Designing a minibinder against a Nostocales DjlA domain protein

The target is a co-chaperone DjlA N-terminal domain-containing protein from Nostocales.

Target sequence: MSLFDKNVLDSHNQFQDILCPEEAFVAITLAAIASNGHISKEESHHVSGILSRMKLFQSYTNDLLVDMFEKLLNLLRTEGIDTLFRAAQSSLPDNLKESAFALATDMVLSDGDMTTEEQDFLSDLYHCLNINSDMANQIVKVILIKNQGQSVMDD

Starting binder sequence: SLTARERAILEVEERMQRREEDLFGFALLQAAKIVKTLKKGSGPAAKREVDRIVDEYYARKARYLREAAEDRRELERLLGL

All structures here are computational predictions, and every outcome is calculated from the modelled interface rather than measured.

1. Which way does predicted binding move when the starting binder takes the mutations F26V and L28F? It stays about level. Binder F26 only grazes target H45, so valine gives up little. At binder position 28, the larger ring keeps target I33, S44, V47 and F69, leaves S48 and reaches T29 and L30. This largely nonpolar pocket seems to accept either side chain. The starting design remains the incumbent, on which each candidate is built until one outperforms it.

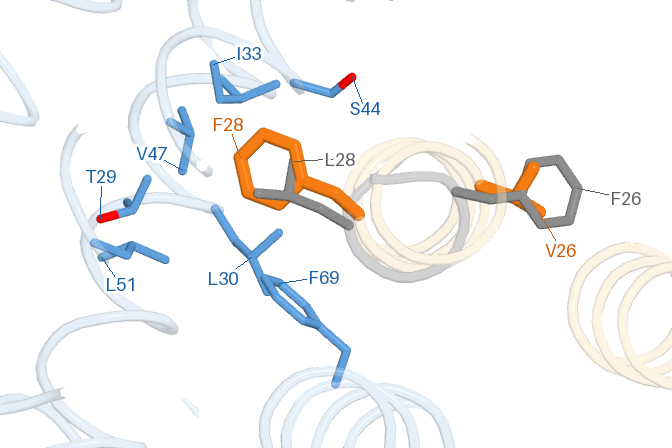
Binder mutations L28F and F26V, with old side chains in gray, new ones in orange and target residues, including T29, L30, I33 and F69, in blue. Here and below, any dashes link polar atoms that lie close in one sampled model; the discussion ignores those that don't recur across predictions.

2. What do D22R and L29F do to predicted affinity? They leave it much as it is. Arginine at binder position 22 mostly withdraws from target H45, while phenylalanine at 29 keeps leucine's contacts with target I39 and K41 and adds S40 and S44. A loss may be offsetting a gain, or neither may matter much. The candidate is set aside.

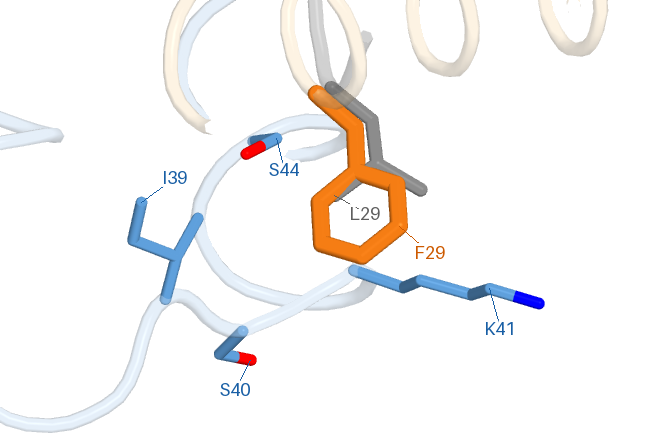
Binder mutation L29F beside target I39, S40, K41 and S44.

3. Is the candidate with L29F and K36I a stronger binder? Yes, it is predicted to be stronger. Binder F29 again covers target I39, S40, K41 and S44. Isoleucine at 36 gives up lysine's hydrogen bond to the backbone of target G37, but nestles against A34, G37, H38 and I39. A compact nonpolar group plausibly suits this loop, though K36I is not tested alone. Elsewhere, binder K39 gains a hydrogen bond to the backbone of target S35, and binder D51 a salt bridge to target R77. This candidate becomes the incumbent.

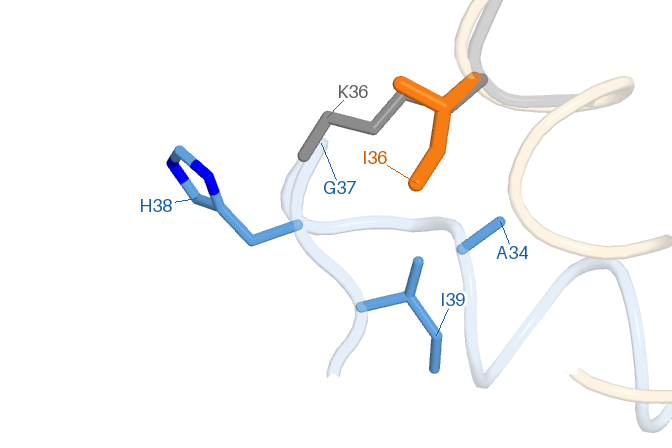
Binder mutation K36I with target A34, G37, H38 and I39.

4. With G25A and F29R, does the binder lose or gain affinity? It is predicted to gain. Alanine at 25 turns glycine's glancing approach into steady contact with target S44 and H45, and alanine generally favors a helix. Arginine at 29 keeps the ring's neighbors and adds a hydrogen bond to the backbone of target I39. Either could explain the gain, which comes although binder I36 leaves target I39 and binder K39 loses its backbone bond. Both mutations join K36I in the new incumbent.

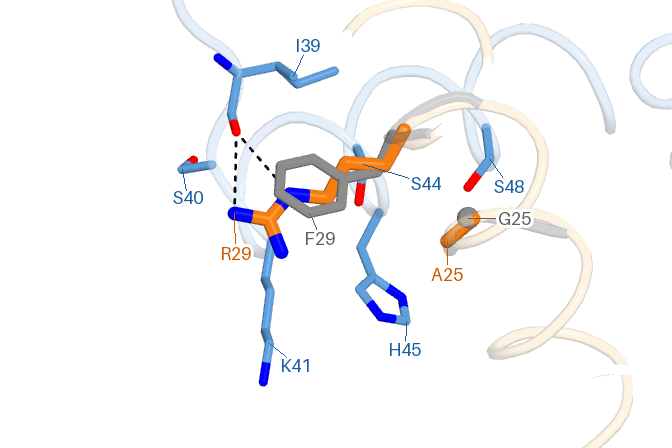
Binder mutations F29R and G25A near target I39, K41, S44 and H45.

5. Are E20A and R29F expected to enhance or reduce affinity? They are expected to do neither. Alanine at 20 still touches target N62 and removes a negative charge near target D63. Phenylalanine at 29 keeps the same neighbors but loses the backbone hydrogen bond, suggesting that this bond is dispensable or compensated here. The incumbent stays.

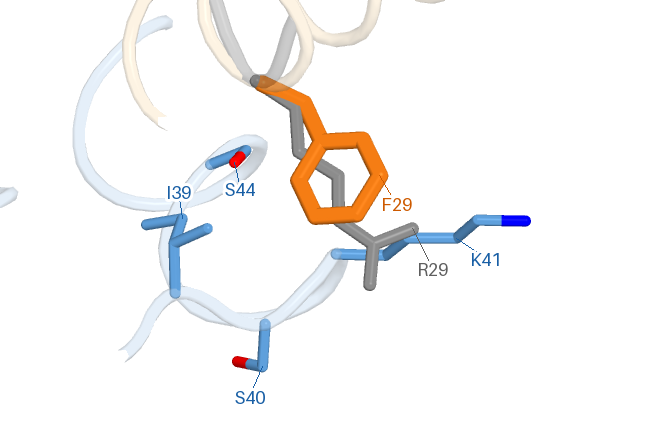
Binder mutation R29F beside target I39, S40, K41 and S44.

6. In which direction do V35L and D51E shift binding? The prediction shows no clear shift. Leucine at 35 keeps target A34, L76 and F85 and adds target L30, A31 and I81. The longer glutamate at 51 forms a salt bridge with target R77, which aspartate hardly reaches in the incumbent. Extra contacts need not make a better design, and neither mutation is kept.

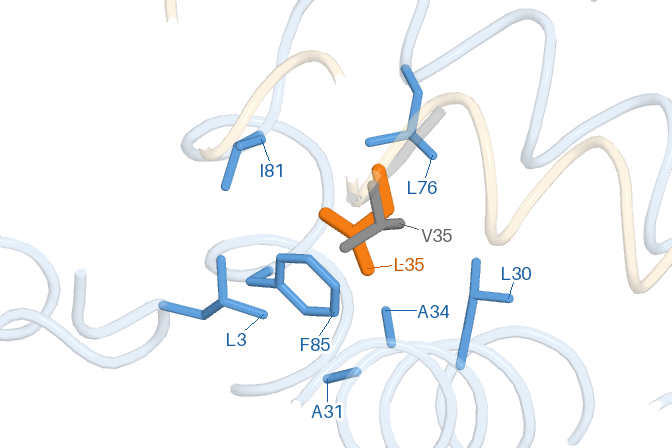
Binder mutation V35L among target L30, A34, L76, I81 and F85.

7. What happens to affinity with A27K and D51Q? Predicted affinity falls sharply. The small binder A27 sits just beside target F69 and L73, whereas lysine presses against V66 and F69, probably placing a charge where water cannot easily stabilize it. Glutamine at 51 has no lasting target contact, and binder L23, L28 and I34 each lose some packing. The two mutations' effects cannot be separated, and both are dropped.

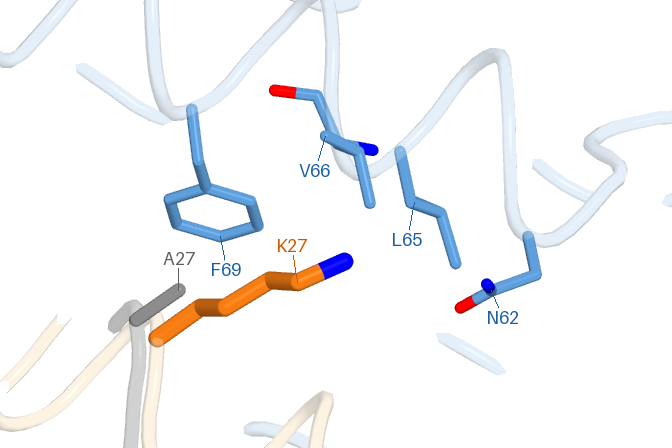
Binder mutation A27K with target N62, L65, V66 and F69.

8. Do L28K and K39N make a stronger binder? No, the candidate is predicted to be far weaker. Lysine at 28 hydrogen-bonds to target S48 and still meets F69, but loses leucine's packing against S44 and V47. Neighboring binder F24 and A25 also lose contacts, and asparagine at 39 lets go of target L3. Burying a charge in the pocket is a likely cost, though K39N may contribute. The incumbent stands.

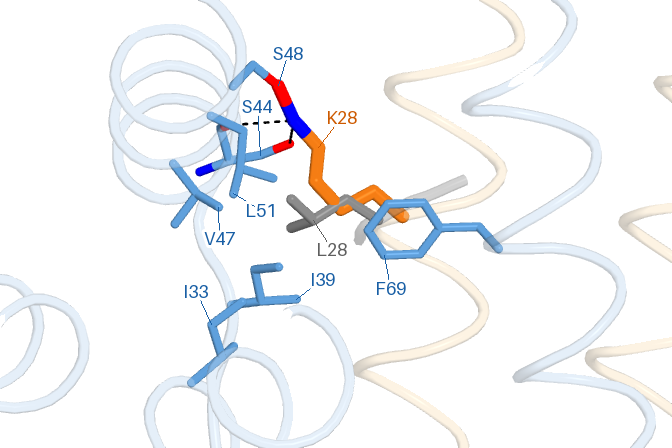
Binder mutation L28K among target S44, V47, S48 and F69.

9. Does the candidate carrying E20Q and A32V lose or gain affinity? Neither a loss nor a gain is predicted. Glutamine at 20 replaces a like-charge encounter with a hydrogen bond to target D63, and valine at 32 extends alanine's contact with target I39 to I33 and A34. These favorable-looking contacts do not explain the tie, and the mutations are left behind.

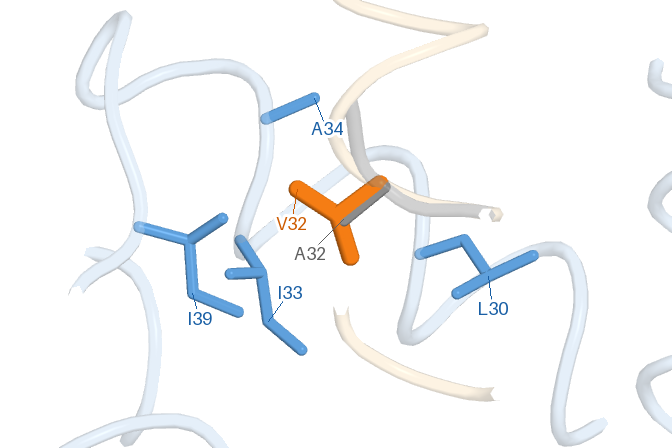
Binder mutation A32V with target L30, I33, A34 and I39.

10. Should I34L and V50L be expected to enhance affinity or reduce it? Neither effect is expected. Leucine at 34 rests on target L73 and L76 just as isoleucine does, while leucine at 50 loosens valine's contact with target R77. Both swaps preserve nonpolar character, which may be why they are tolerated. The incumbent is unchanged.

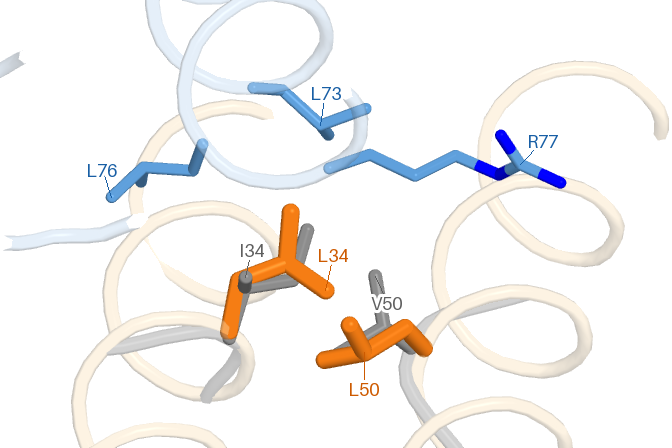
Binder mutations I34L and V50L near target L73, L76 and R77.

11. Which way does binding go with R29Y and D51W? Predicted binding deteriorates. Tyrosine at 29 keeps arginine's neighbors but lacks its bond to the target I39 backbone, and tryptophan at 51 leans on target R77. Meanwhile binder L38 parts from target L76, and binder Y58 from target E70. The bulky replacements may shift how the helices sit, and both are discarded.

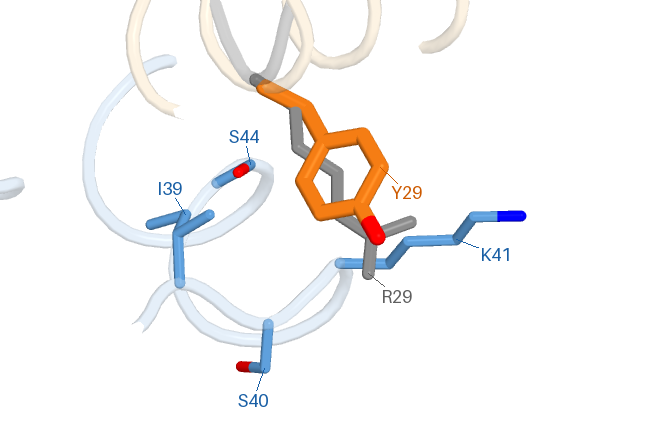
Binder mutation R29Y beside target I39, S40, K41 and S44.

12. What do F24K and A31L do to affinity? They leave predicted affinity about the same. Lysine at 24 loses target L51 but keeps S48, L65, V66 and F69, and hydrogen-bonds to S52 and N62. Its carbon chain may stand in for the ring while its charged tip finds polar partners. Leucine at 31, spreading from target L30 to F69, L72 and L73, could also be masking a cost. Neither is carried forward.

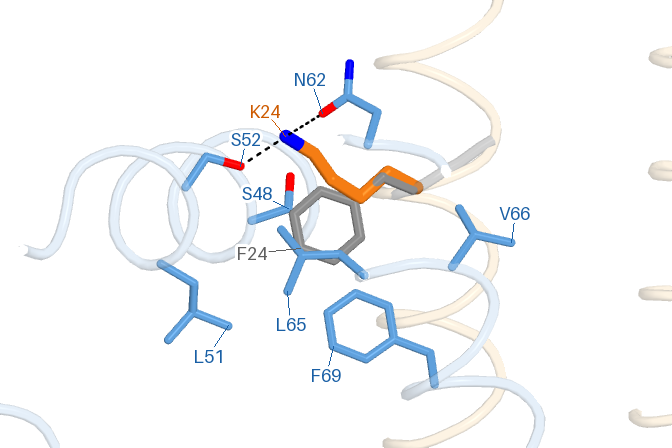
Binder mutation F24K among target S52, N62, L65, V66 and F69.

13. Is the binder stronger with S1H and A32V? No, it is predicted to bind about as well. Binder position 1 makes no lasting target contact with either side chain. Valine at 32 reaches target L30, I33 and A34 as well as I39, again suggesting spare room with little reward for filling it. The incumbent holds.

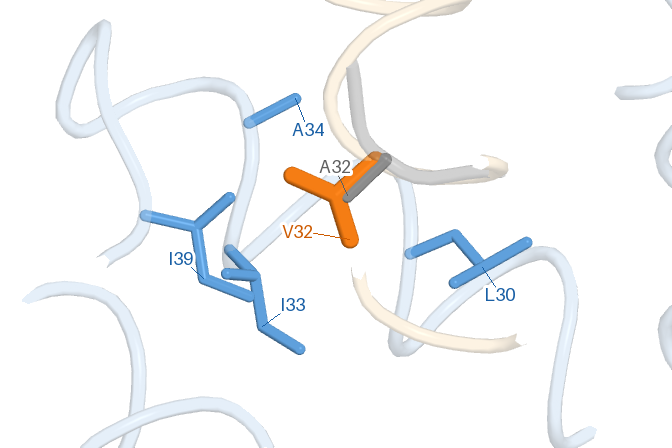
Binder mutation A32V near target L30, I33, A34 and I39.

14. Is affinity lost or gained with F24I and R29Y? In the prediction, neither. Isoleucine at 24 keeps target L65 and F69 and meets N62, giving up S48, L51 and V66. Tyrosine at 29 again packs without the backbone bond. Its tolerance here casts suspicion on D51W in candidate 11, although the differing partners prevent a firm conclusion. Neither mutation is adopted.

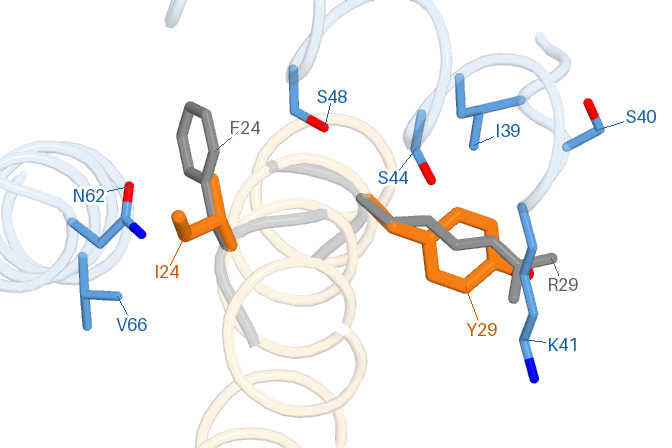
Binder mutations F24I and R29Y with target I39, K41, S44, S48, N62 and V66.

15. Are D22N and K39E expected to be affinity-enhancing or affinity-reducing? They are expected to be neither. Binder position 22 still touches target H45 after losing its charge, and position 39 still touches target L3 with its charge reversed. Charge therefore seems unimportant to these contacts. The incumbent remains.

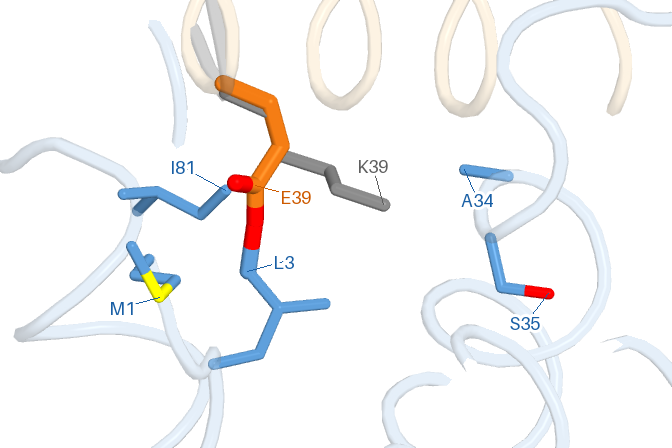
Binder mutation K39E near target L3, A34, S35 and I81.

16. In which direction do A25Y and K39W move binding? Modelled binding holds steady. Tyrosine at 25 keeps target H45 and trades S44 for S48, while tryptophan at 39 extends from target L3 to A34, S35 and F121. Binder F24 loses target L51. Both sites appear to accommodate large rings without a net benefit, so the candidate is passed over.

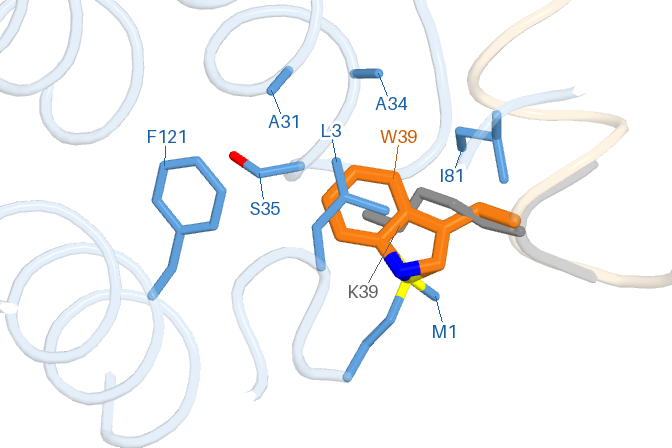
Binder mutation K39W with target L3, A34, S35 and F121.

17. What effect do L28Y and Y58I have on affinity? They are predicted to reduce it. Tyrosine at 28 leaves target S44 and S48, hydrogen-bonds to T29 and adds nonpolar neighbors including L30, I33 and L51. Isoleucine at 58 loses touch with the target, forfeiting tyrosine's hydrogen bonds to E70 and N74. The cost could lie in crowding the pocket, in loosening the binder's second helix, or in both. The incumbent is retained.

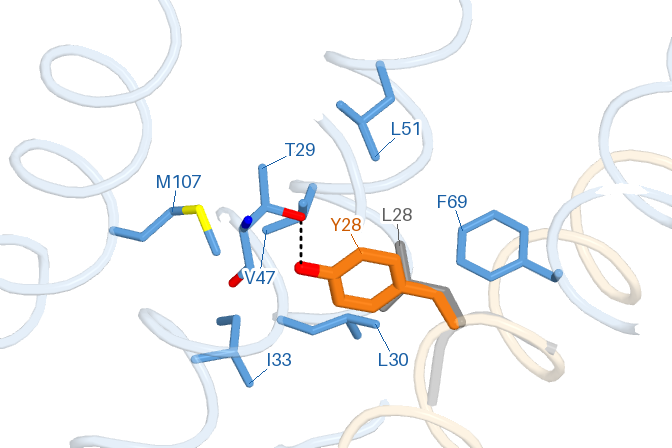
Binder mutation L28Y among target T29, L30, I33, V47, L51 and F69.

18. Does the E20V and I36V candidate lose or gain affinity against the incumbent? It is predicted to do neither. Valine at 20 touches target N62 and D63 without glutamate's like charge. Valine at 36 loses target H38 but keeps A34 and G37, so a smaller branched side chain seems adequate. Neither mutation is kept.

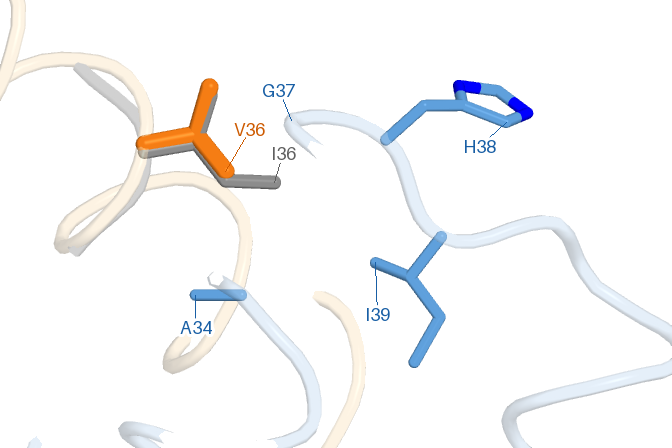
Binder mutation I36V beside target A34, G37, H38 and I39.

19. Would K33A and K61M be expected to enhance or reduce affinity? They are expected to reduce it. Binder K33 only brushes target I39, and alanine makes no steady contact. Methionine at 61 exchanges a salt bridge with target E70 for contact with V66. The missing charge pair is a plausible cause, but K33A cannot be excluded, and binder R29 also loses its backbone bond. The candidate is dropped.

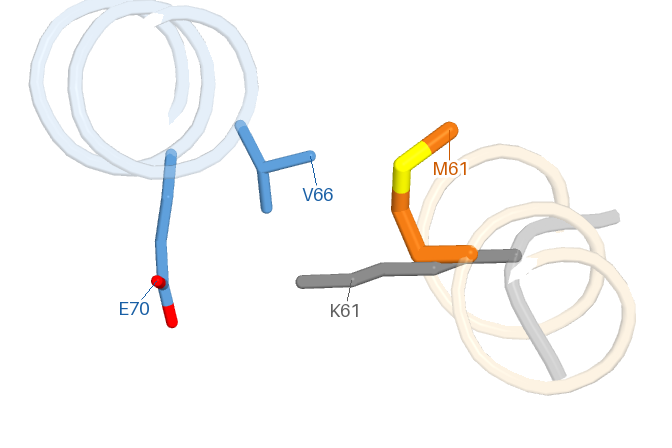
Binder mutation K61M with target V66 and E70.

The best design overall is candidate 4. It differs from the start by G25A, L29R and K36I, and is predicted to bind far better, with a confidently modelled interface.

Final binder sequence: SLTARERAILEVEERMQRREEDLFAFALRQAAKIVITLKKGSGPAAKREVDRIVDEYYARKARYLREAAEDRRELERLLGL

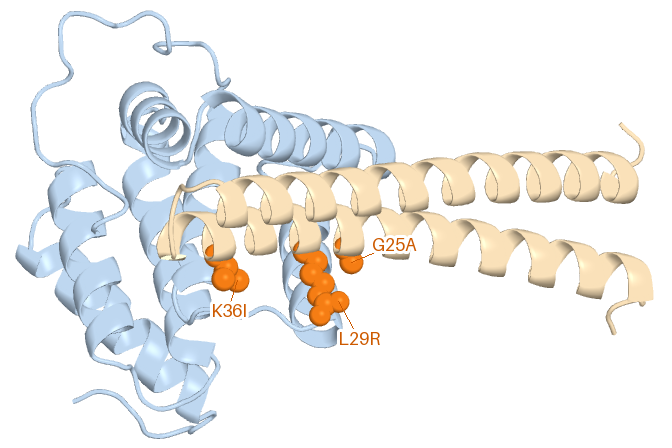
The whole final complex, with the target in pale blue, the binder in pale orange and the side chains that differ from the start as orange spheres.

The predictions favor a nonpolar face on the binder's first helix. Binder F24 and L28 meet the target surface around V47, L65 and F69, while binder I34, V35 and L38 cover the patch around target L73, L76, I81 and F85. Near the target's G37 to S40 loop and the helix that follows, the favored combination is alanine at binder position 25, arginine or possibly an aromatic residue at 29, and a branched nonpolar residue at 36, although these gains arise only in pairs. On the second helix, the predictions favor keeping polar partners for target E70 and N74, supplied by binder Y57, Y58 and K61.

Above all, the predictions argue against lysine at binder positions 27 and 28. Tyrosine at 28, tryptophan at 51 and nonpolar replacements for Y58 or K61 also warrant caution, since each appears in a pair predicted to bind more weakly. Simply enlarging binder positions 31, 32, 35 or 39 adds contacts but brings no predicted gain in the combinations tried.